# Refining a minibinder against a bacterial RibD C-terminal domain protein

The starting design is a 94-residue minibinder aimed at a bacterial RibD C-terminal domain protein. All structures and binding effects described here are computed rather than measured, and they may be mistaken.

Target sequence: MQVFLIAAMTLDGYIARSALERSFDWTTPEDKVFYISKIKEAMHMVLGSTTLKTFSRFPRGMTCYIYTRHPENFSSEGLSSAATFEPTNESPQALVKRLAAAGVEKLAICGGATIYSQFLQAGVVNKLYLTIEPILFGQGVRLFSGESLEQRLQLVKSEKMNETGTVLVEYDVLGIQPSDG

Starting binder: MSKEEKEALEFFQEKADELYDLYDAAQYQKYIIKLKKIKWKEKGNKKIVKVIEKQIKENEKIIKEIEKQIEETLKIIDALTGKKTKKDLGYAQN

Structure prediction before any mutation:
Amino acid sequence: MQVFLIAAMTLDGYIARSALERSFDWTTPEDKVFYISKIKEAMHMVLGSTTLKTFSRFPRGMTCYIYTRHPENFSSEGLSSAATFEPTNESPQALVKRLAAAGVEKLAICGGATIYSQFLQAGVVNKLYLTIEPILFGQGVRLFSGESLEQRLQLVKSEKMNETGTVLVEYDVLGIQPSDG
Amino acid sequence: MSKEEKEALEFFQEKADELYDLYDAAQYQKYIIKLKKIKWKEKGNKKIVKVIEKQIKENEKIIKEIEKQIEETLKIIDALTGKKTKKDLGYAQN
């Protein structure tokens, strides 16, 4: 199973000015279109409960794994009927093992920062799709906390997405291979 | 709500979902065409860039028609539910 992390960030490595800021407000249309295409290729996505609140609709048939400390308190009231929502507090390794056994081919890690960090530190992410916007924040929420983690990457692709200079970078995470099932 | 109204609601909700899928596909096609424009512009081929610009305009007309059909479908859904559904042309991010 491919487990990919997908994120938009500023050139200086921030995903938001503050914890509640939506990336939609500062990212380009090309980032948004690419993001949608990748989550639709997966049809399985991981979200933190705070990040879930920023979503207004979901692709039809999407399964969303919502990370919350208290899954028993989760309510899907007011959420889209087009998608399935599974609240969970299982470890990233346990989720990935369970989904691979169920025949899931791709899993999108969609944030926020806590979720990105948890899945990266668990060693289950094997691919990164990063959109680098031509903007500097100088401070804010980082994609990764900078804890004691050293992870080698192999560039697969870099591509200018628009004339203003949004750049997509695709990396393989070295030593982490896609699960066959 | 009557049985007939519930069936109509399900029909138009499914139609809206299909239209959003078409919208997403059309937006992705526009993105791919724009990537081709960037590559040919860097090569300096003005003739091919002009052809690609025409393709982008044709794709934009398709997108506008899909948006119109989404809006019309949401109005029917609102009439059936007594609520007001906001047209949302994208997913939330991060």

The binder meets the target with its first helix and a loop at its C-terminal end. On the helix, Asp21 and Asp24 form salt bridges with a basic patch made of target Lys40, Arg57 and Arg60. Further along, binder Tyr28 and Tyr31 lie against a target helix around Val33, while binder Leu35, Ile38 and Lys41 meet the target stretch from Glu159 to Glu163. The binder's loop runs beside target Ser56 and Arg57, setting Tyr91 against target Ile36, Arg57, Phe58 and Pro59.

Each variant is made from the working design, meaning the best one so far, and is compared with it. Edits always refer to the binder.

## 1. D24H

Binder Asp24 forms salt bridges with target Lys40 and Arg57 and rests against target Ile36. Histidine in its place is predicted to be deleterious. The ring still touches Ile36, but both salt bridges disappear. A mostly uncharged histidine probably cannot replace a carboxylate between two positive side chains.

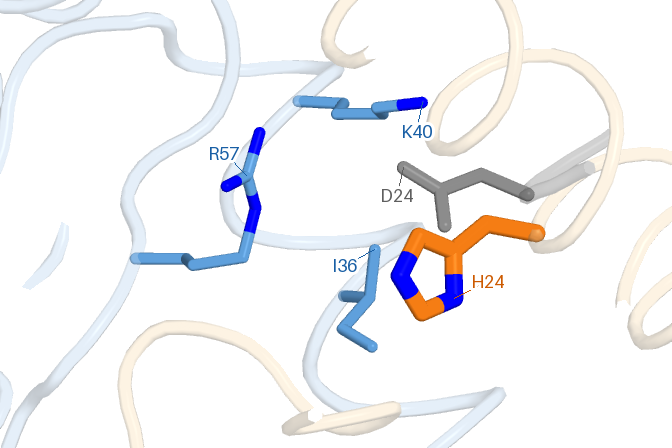
The D24H edit beside target Ile36, Lys40 and Arg57, with the old side chain in gray, the new one in orange and target residues in blue. These views use one predicted model apiece and draw its polar contacts as dashes; the description keeps to bonds found in a majority of the models.

## 2. I38T

Binder Ile38 leans on Asn162 in a target loop. With threonine here, computed binding goes down. The new residue keeps no lasting contact with the target, although binder Glu18 gains a salt bridge to target Arg60 elsewhere. The smaller, more polar side chain seems to offer too little surface to this loop.

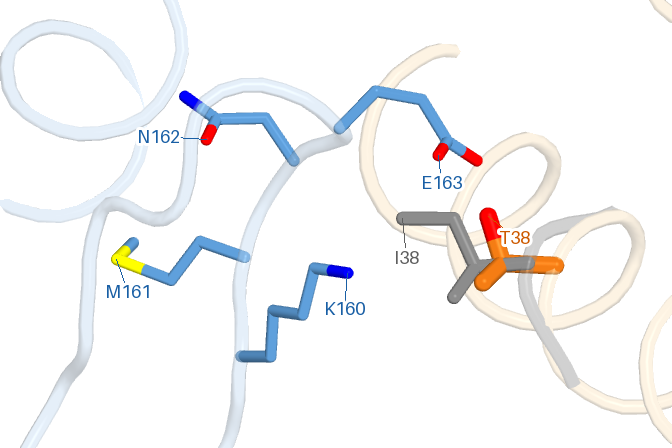
I38T shown with target Lys160, Met161, Asn162 and Glu163.

## 3. Y28Q

The ring of binder Tyr28 lies over Val33 and Ser37 of a target helix. The glutamine variant ranks lower. Its position on the target is too uncertain for new contacts to be described, but a flexible amide is plausibly a poor substitute for a broad ring covering a valine.

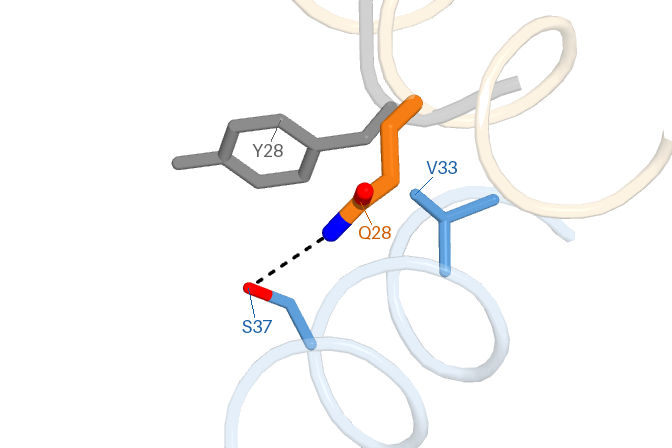
Y28Q with target Val33 and Ser37.

## 4. D21G + K37Q

Binder Asp21 pairs with target Lys40 and Arg60, whereas binder Lys37 only grazes target Glu163. Together the edits are expected to hurt, and the model settles on no reliable placement. Glycine removes a charge partner and tends to weaken helices, making it the likelier cause, though the two edits are not tested separately.

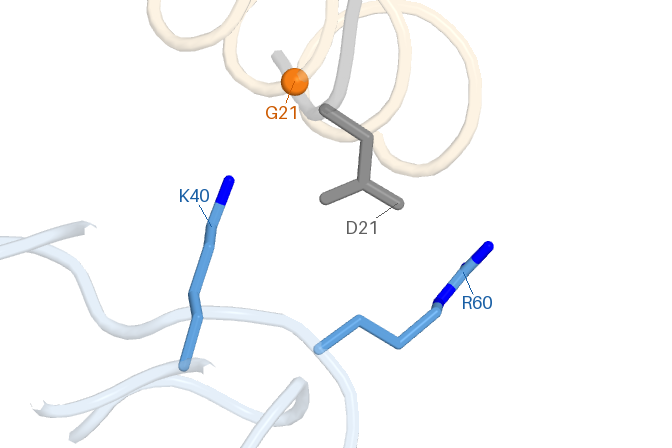
D21G near target Lys40 and Arg60.

## 5. Y28E + Q93R

Binder Tyr28 covers target Val33 and Ser37, and Gln93 in the binder's loop touches target Tyr35. Predicted binding is reduced for this pair.

Glu28 hydrogen-bonds to Ser37 but leaves Val33. Arg93 reaches target Ala7, Ala8 and Tyr35 and forms a salt bridge with target Asp31, while binder Ala92 picks up target Phe24. Losing the ring may outweigh these gains, as variant 3 would suggest, but the arginine's own effect is unknown.

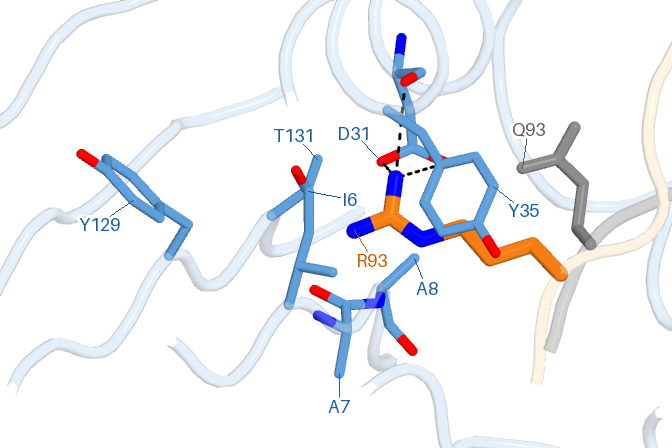
Q93R among target Ile6, Ala7, Ala8, Asp31, Tyr35, Tyr129 and Thr131.

## 6. Y31T

Binder Tyr31 spans target Glu30, Val33 and Met161, linking the target helix to a neighboring loop. Threonine is predicted to be deleterious. It only brushes Glu30 and Val33 and no longer meets Met161, so it is probably too short to fill the space between them.

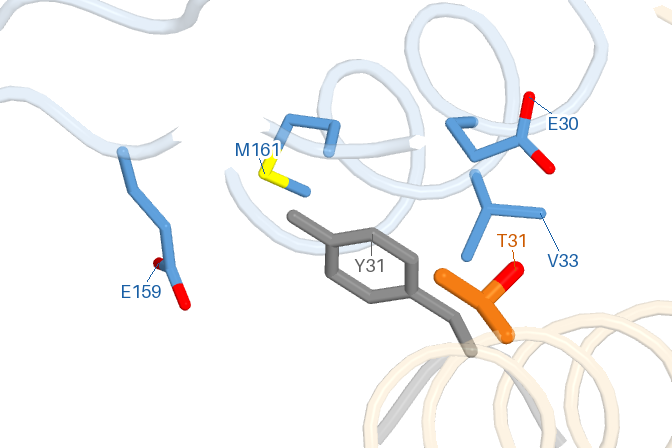
Y31T with target Glu30, Val33, Glu159 and Met161.

## 7. L35M

Binder Leu35 sits against target Glu159 and Met161. Changing it to methionine is expected to hurt. The new side chain keeps both neighbors and adds target Lys160, so the contacts do not explain the result. One possibility is the cost of holding a more flexible side chain still.

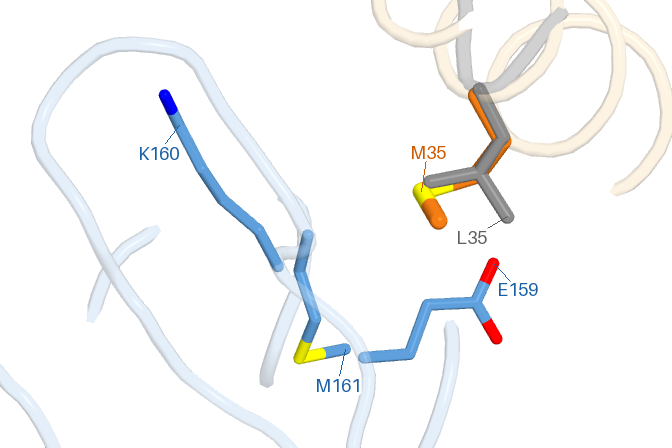
L35M beside target Glu159, Lys160 and Met161.

## 8. D17Y

Binder Asp17 touches target Arg60 without forming a salt bridge to it. With tyrosine, predicted binding is improved, and this variant becomes the working design.

Tyr17 stays against Arg60, extends to target Ala82 and hydrogen-bonds to target Ser81. Aromatic rings pack well on arginine, and the longer side chain likely helps by engaging a loop that aspartate could not reach.

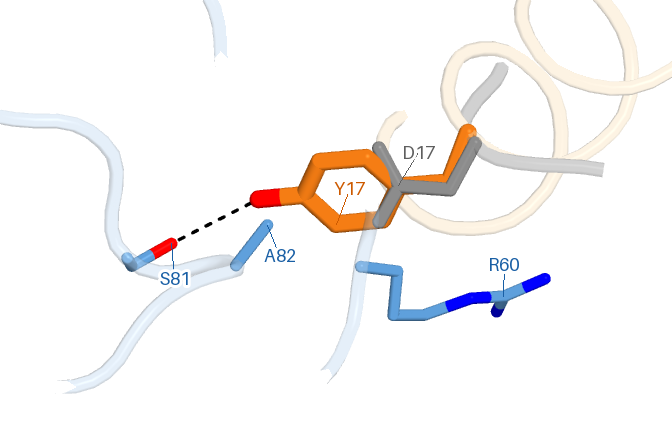
D17Y with target Arg60, Ser81 and Ala82.

## 9. Y17T + Y31G

Binder Tyr17 contacts target Arg60, Ser81 and Ala82, and binder Tyr31 contacts target Glu30, Val33 and Met161. Computed binding falls sharply when both are replaced, and the modelled complex is too uncertain to read. Two large side chains vanish from well-separated parts of the helix. Variants 6 and 8 suggest that each loss could contribute, though their shares cannot be separated.

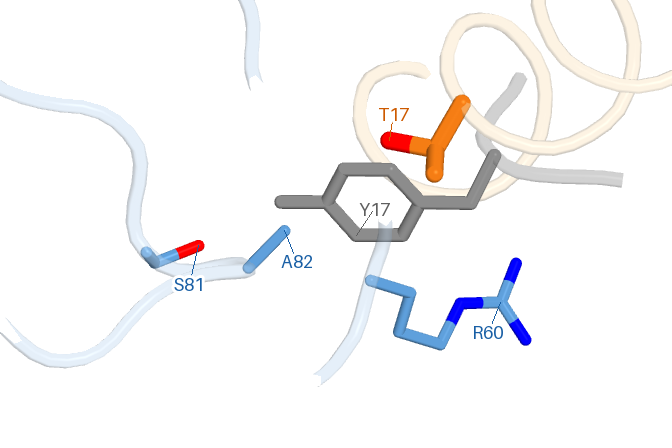
Y17T near target Arg60, Ser81 and Ala82.

## 10. D88Q + L89V

In the working design, binder Asp88 touches and hydrogen-bonds to target Ser56 and has a backbone hydrogen bond with target Arg57. Binder Leu89 makes only slight contact with Arg57. The pair is predicted to be beneficial, and both edits join Tyr17 in the working design.

Gln88 now just skims Ser56, and the backbone hydrogen bond to Arg57 comes from Val89. Binder Asp24 also loses its packing on target Ile36. These changes do not clearly account for the gain. Valine favors an extended backbone and may help align the loop, but neither edit can be credited alone.

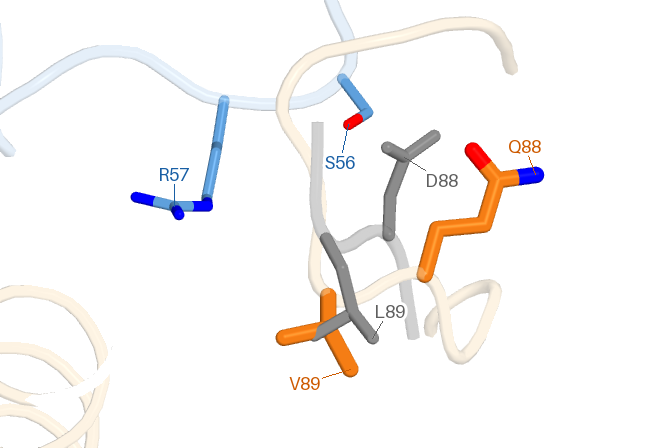
D88Q + L89V alongside target Ser56 and Arg57.

## 11. Q27P

Binder Gln27 lies within the first helix and scarcely reaches target Val33. The proline variant ranks far lower.

Pro27 has no persistent target contact, and the changes spread. Binder Tyr28 leaves target Ser37 and binder Lys37 loses a salt bridge with target Glu163, although binder Asp24 regains target Ile36. Proline lacks the backbone NH that helical hydrogen bonding needs, so it probably distorts the helix that presents the other side chains.

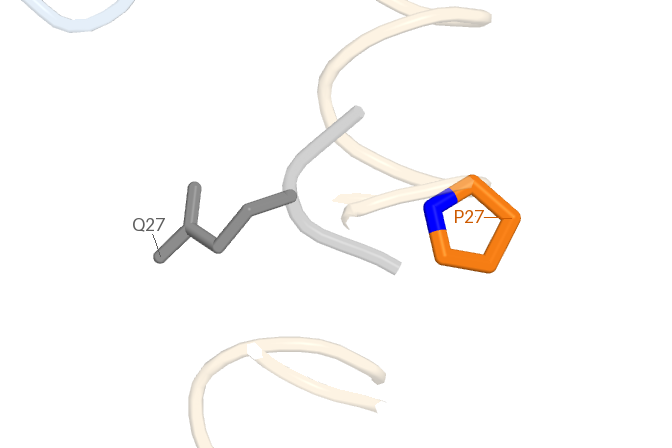
Q27P with the old binder superimposed on the new pose and no target residue near enough to draw.

## 12. Y91Q + A92R

Binder Tyr91 nestles among target Ile36, Arg57, Phe58 and Pro59, with a hydrogen bond to Arg57 and a backbone-to-backbone one to target Ser56. Binder Ala92 touches target Phe24 and has a backbone hydrogen bond with Ser56. With both edits, predicted binding is reduced.

Gln91 retains only faint contact with Ser56 and Arg57, and binder Val89 loses its backbone bond to Arg57. Arg92 pairs with target Asp31 and rests on target Tyr35 and Phe55, while binder Asp24 packs against target Ile36 and Lys40. Removing the tyrosine probably loosens the loop more than these additions can offset, though the edits are not isolated.

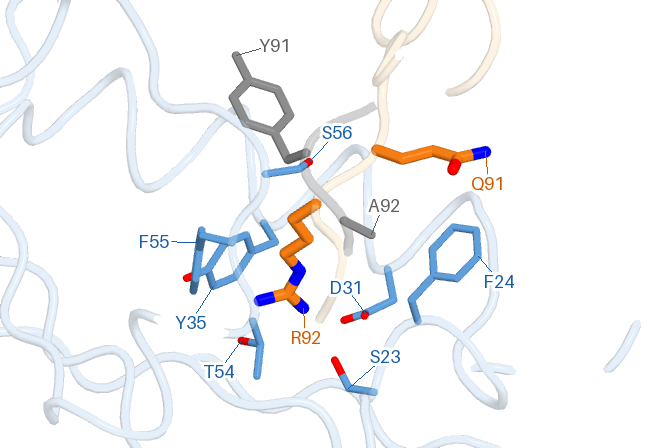
Y91Q + A92R with target Ser23, Phe24, Asp31, Tyr35, Thr54, Phe55 and Ser56.

## 13. E14R + Y17H

Binder Glu14 forms a salt bridge with target Arg60 in the working design, and binder Tyr17 contacts target Arg60, Ser81 and Ala82. This combination is expected to hurt.

Arg14 loses the salt bridge and hardly meets Arg60, while His17 keeps Arg60 but not Ser81 or Ala82. Elsewhere, binder Asp24 gains packing on target Ile36 and Lys40, and binder Gln88 on target Ser56. Either the reversed charge or the shorter ring could explain the decline.

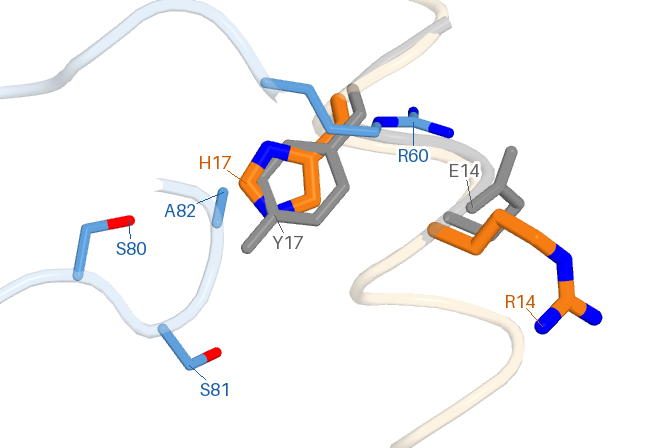
E14R + Y17H with target Arg60, Ser80, Ser81 and Ala82.

## 14. I38L

Binder Ile38 rests on target Asn162. Its isomer leucine is predicted to be neutral, so the working design keeps isoleucine. Leu38 spreads over target Met161, Asn162 and Glu163 without a computed benefit. Taken with variant 2, this suggests that the position needs enough hydrophobic bulk but tolerates different shapes.

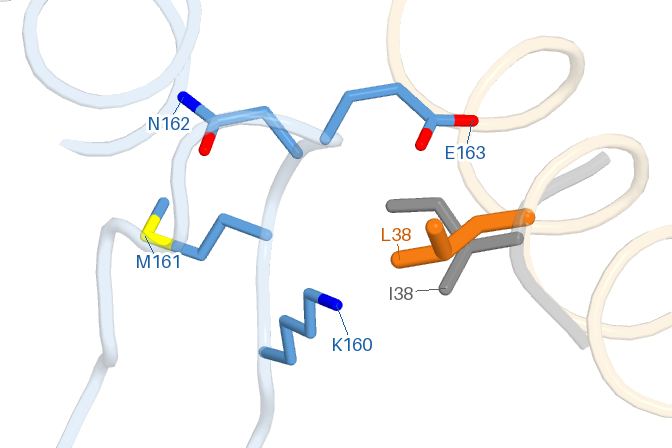
I38L beside target Lys160, Met161, Asn162 and Glu163.

## 15. A92W

Binder Ala92 has a methyl group against target Phe24 and a backbone hydrogen bond with target Ser56. With tryptophan, computed binding goes up, and the edit is carried into the working design.

Trp92 packs among target Phe24, Lys32, Tyr35, Ile36, Thr54 and Phe55. Its neighbors gain hydrogen bonds too: binder Tyr91 pairs backbones with target Arg57, and binder Gln93 bonds to the backbone of target Phe55. The indole appears to fill an aromatic, largely hydrophobic pocket that alanine leaves mostly empty, steadying the loop around it.

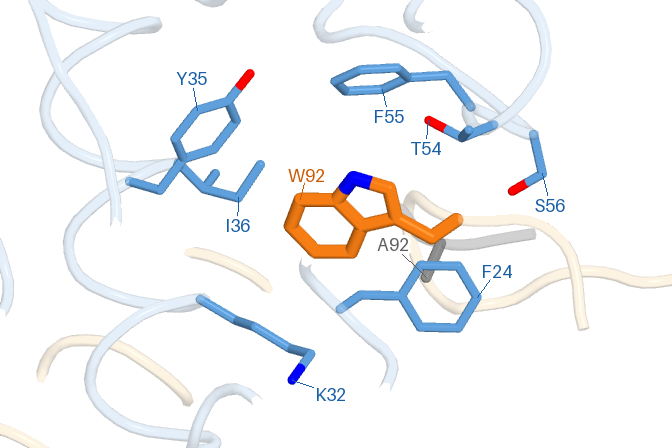
A92W among target Phe24, Lys32, Tyr35, Ile36, Thr54, Phe55 and Ser56.

## 16. D24S

Binder Asp24 holds salt bridges to target Lys40 and Arg57. Serine is predicted to be strongly deleterious.

Ser24 makes only marginal contact with target Ile36 and Lys40. In addition, binder Asp21 loses its salt bridge with target Arg60, and binder Tyr91 loses a hydrogen bond to Arg57. Since histidine also ranks lower here, the negative charge seems to matter. It may hold Arg57 where both the binder's helix and its loop can use it.

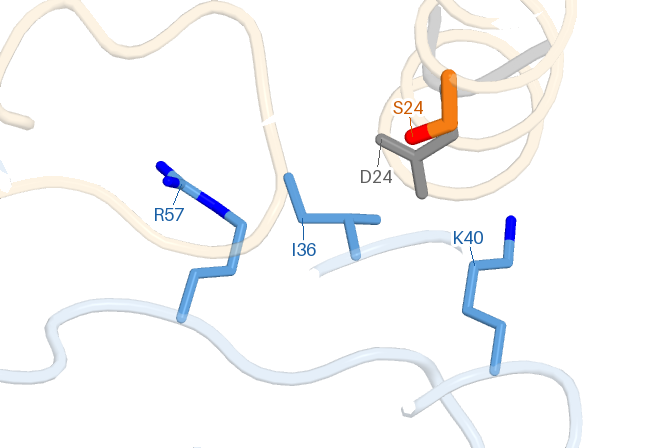
D24S with target Ile36, Lys40 and Arg57.

## 17. Q27L + Y31L

Binder Gln27 lightly brushes target Val33, while binder Tyr31 lies against target Glu30, Val33 and Met161. Predicted binding is essentially unchanged with the two leucines, and they are not adopted.

Leu27 packs on Val33, and Leu31 keeps the tyrosine's neighbors while adding target Phe34. Binder Ile38 gains target Lys160 and Met161, but binder Lys37 loses its salt bridge with target Glu163. Position 31 may need hydrophobic bulk more than a ring, although a gain from one leucine could be hiding a loss from the other.

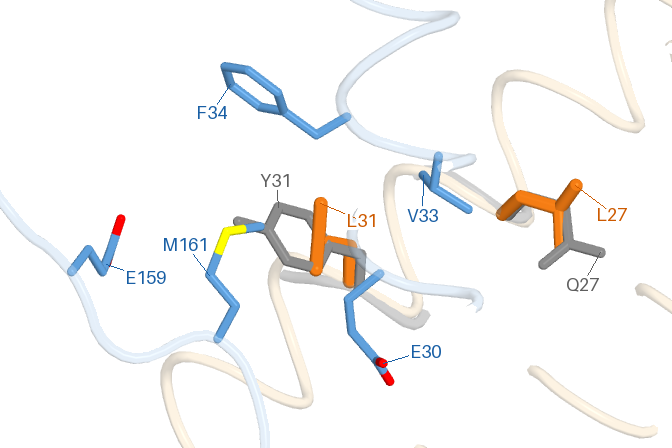
Q27L + Y31L with target Glu30, Val33, Phe34, Glu159 and Met161.

## The resulting design

The best design overall is variant 15, which carries D17Y + D88Q + L89V + A92W. It ranks far higher than the starting binder in predicted binding, and its interface is modelled with confidence.

Final binder: MSKEEKEALEFFQEKAYELYDLYDAAQYQKYIIKLKKIKWKEKGNKKIVKVIEKQIKENEKIIKEIEKQIEETLKIIDALTGKKTKKQVGYWQN

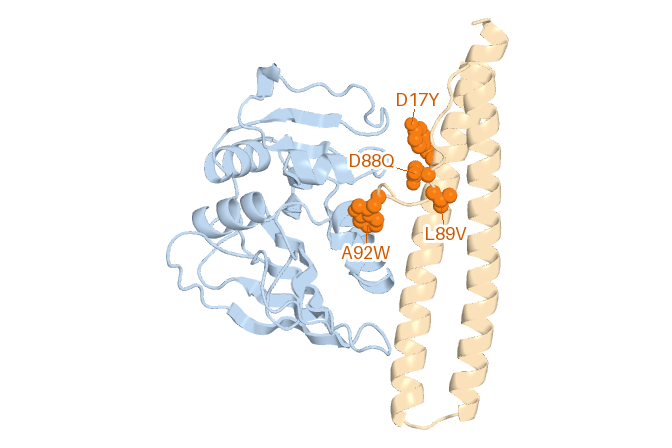
The whole final complex, with the target in pale blue, the binder in pale orange and side chains that differ from the start as orange spheres.

## What this target wants from a binder

The predictions favor acidic side chains facing target Lys40, Arg57 and Arg60. Binder Asp24 has the clearest support, while Asp21 and Glu14 are tested only alongside other edits. At the edge of this patch, tyrosine is favored at binder position 17, where it can lie on Arg60 and reach the target loop around Ala82.

Along the rest of the helix, the predictions favor large side chains with nonpolar surface: tyrosine at binder position 28, tyrosine or possibly leucine at 31, leucine at 35, and isoleucine or leucine at 38. In the final model, binder Lys34 pairs with target Glu30, and binder Lys37 and Lys41 with target Glu163, though none of these lysines is tested alone.

In the binder's loop, the favored arrangement has Tyr91 against target Ile36, Phe58 and Pro59, Trp92 in the pocket lined by target Phe24, Tyr35 and Phe55, and backbone hydrogen bonds along target Thr54 to Arg57. Gln88 and Val89 are favored as a pair.

The changes to avoid, by these predictions, are neutralizing Asp24, trading the interface tyrosines for small or polar residues, and placing proline within the first helix. Touching more of the target is not enough in itself, as Met35 and Leu38 both do so with no computed gain.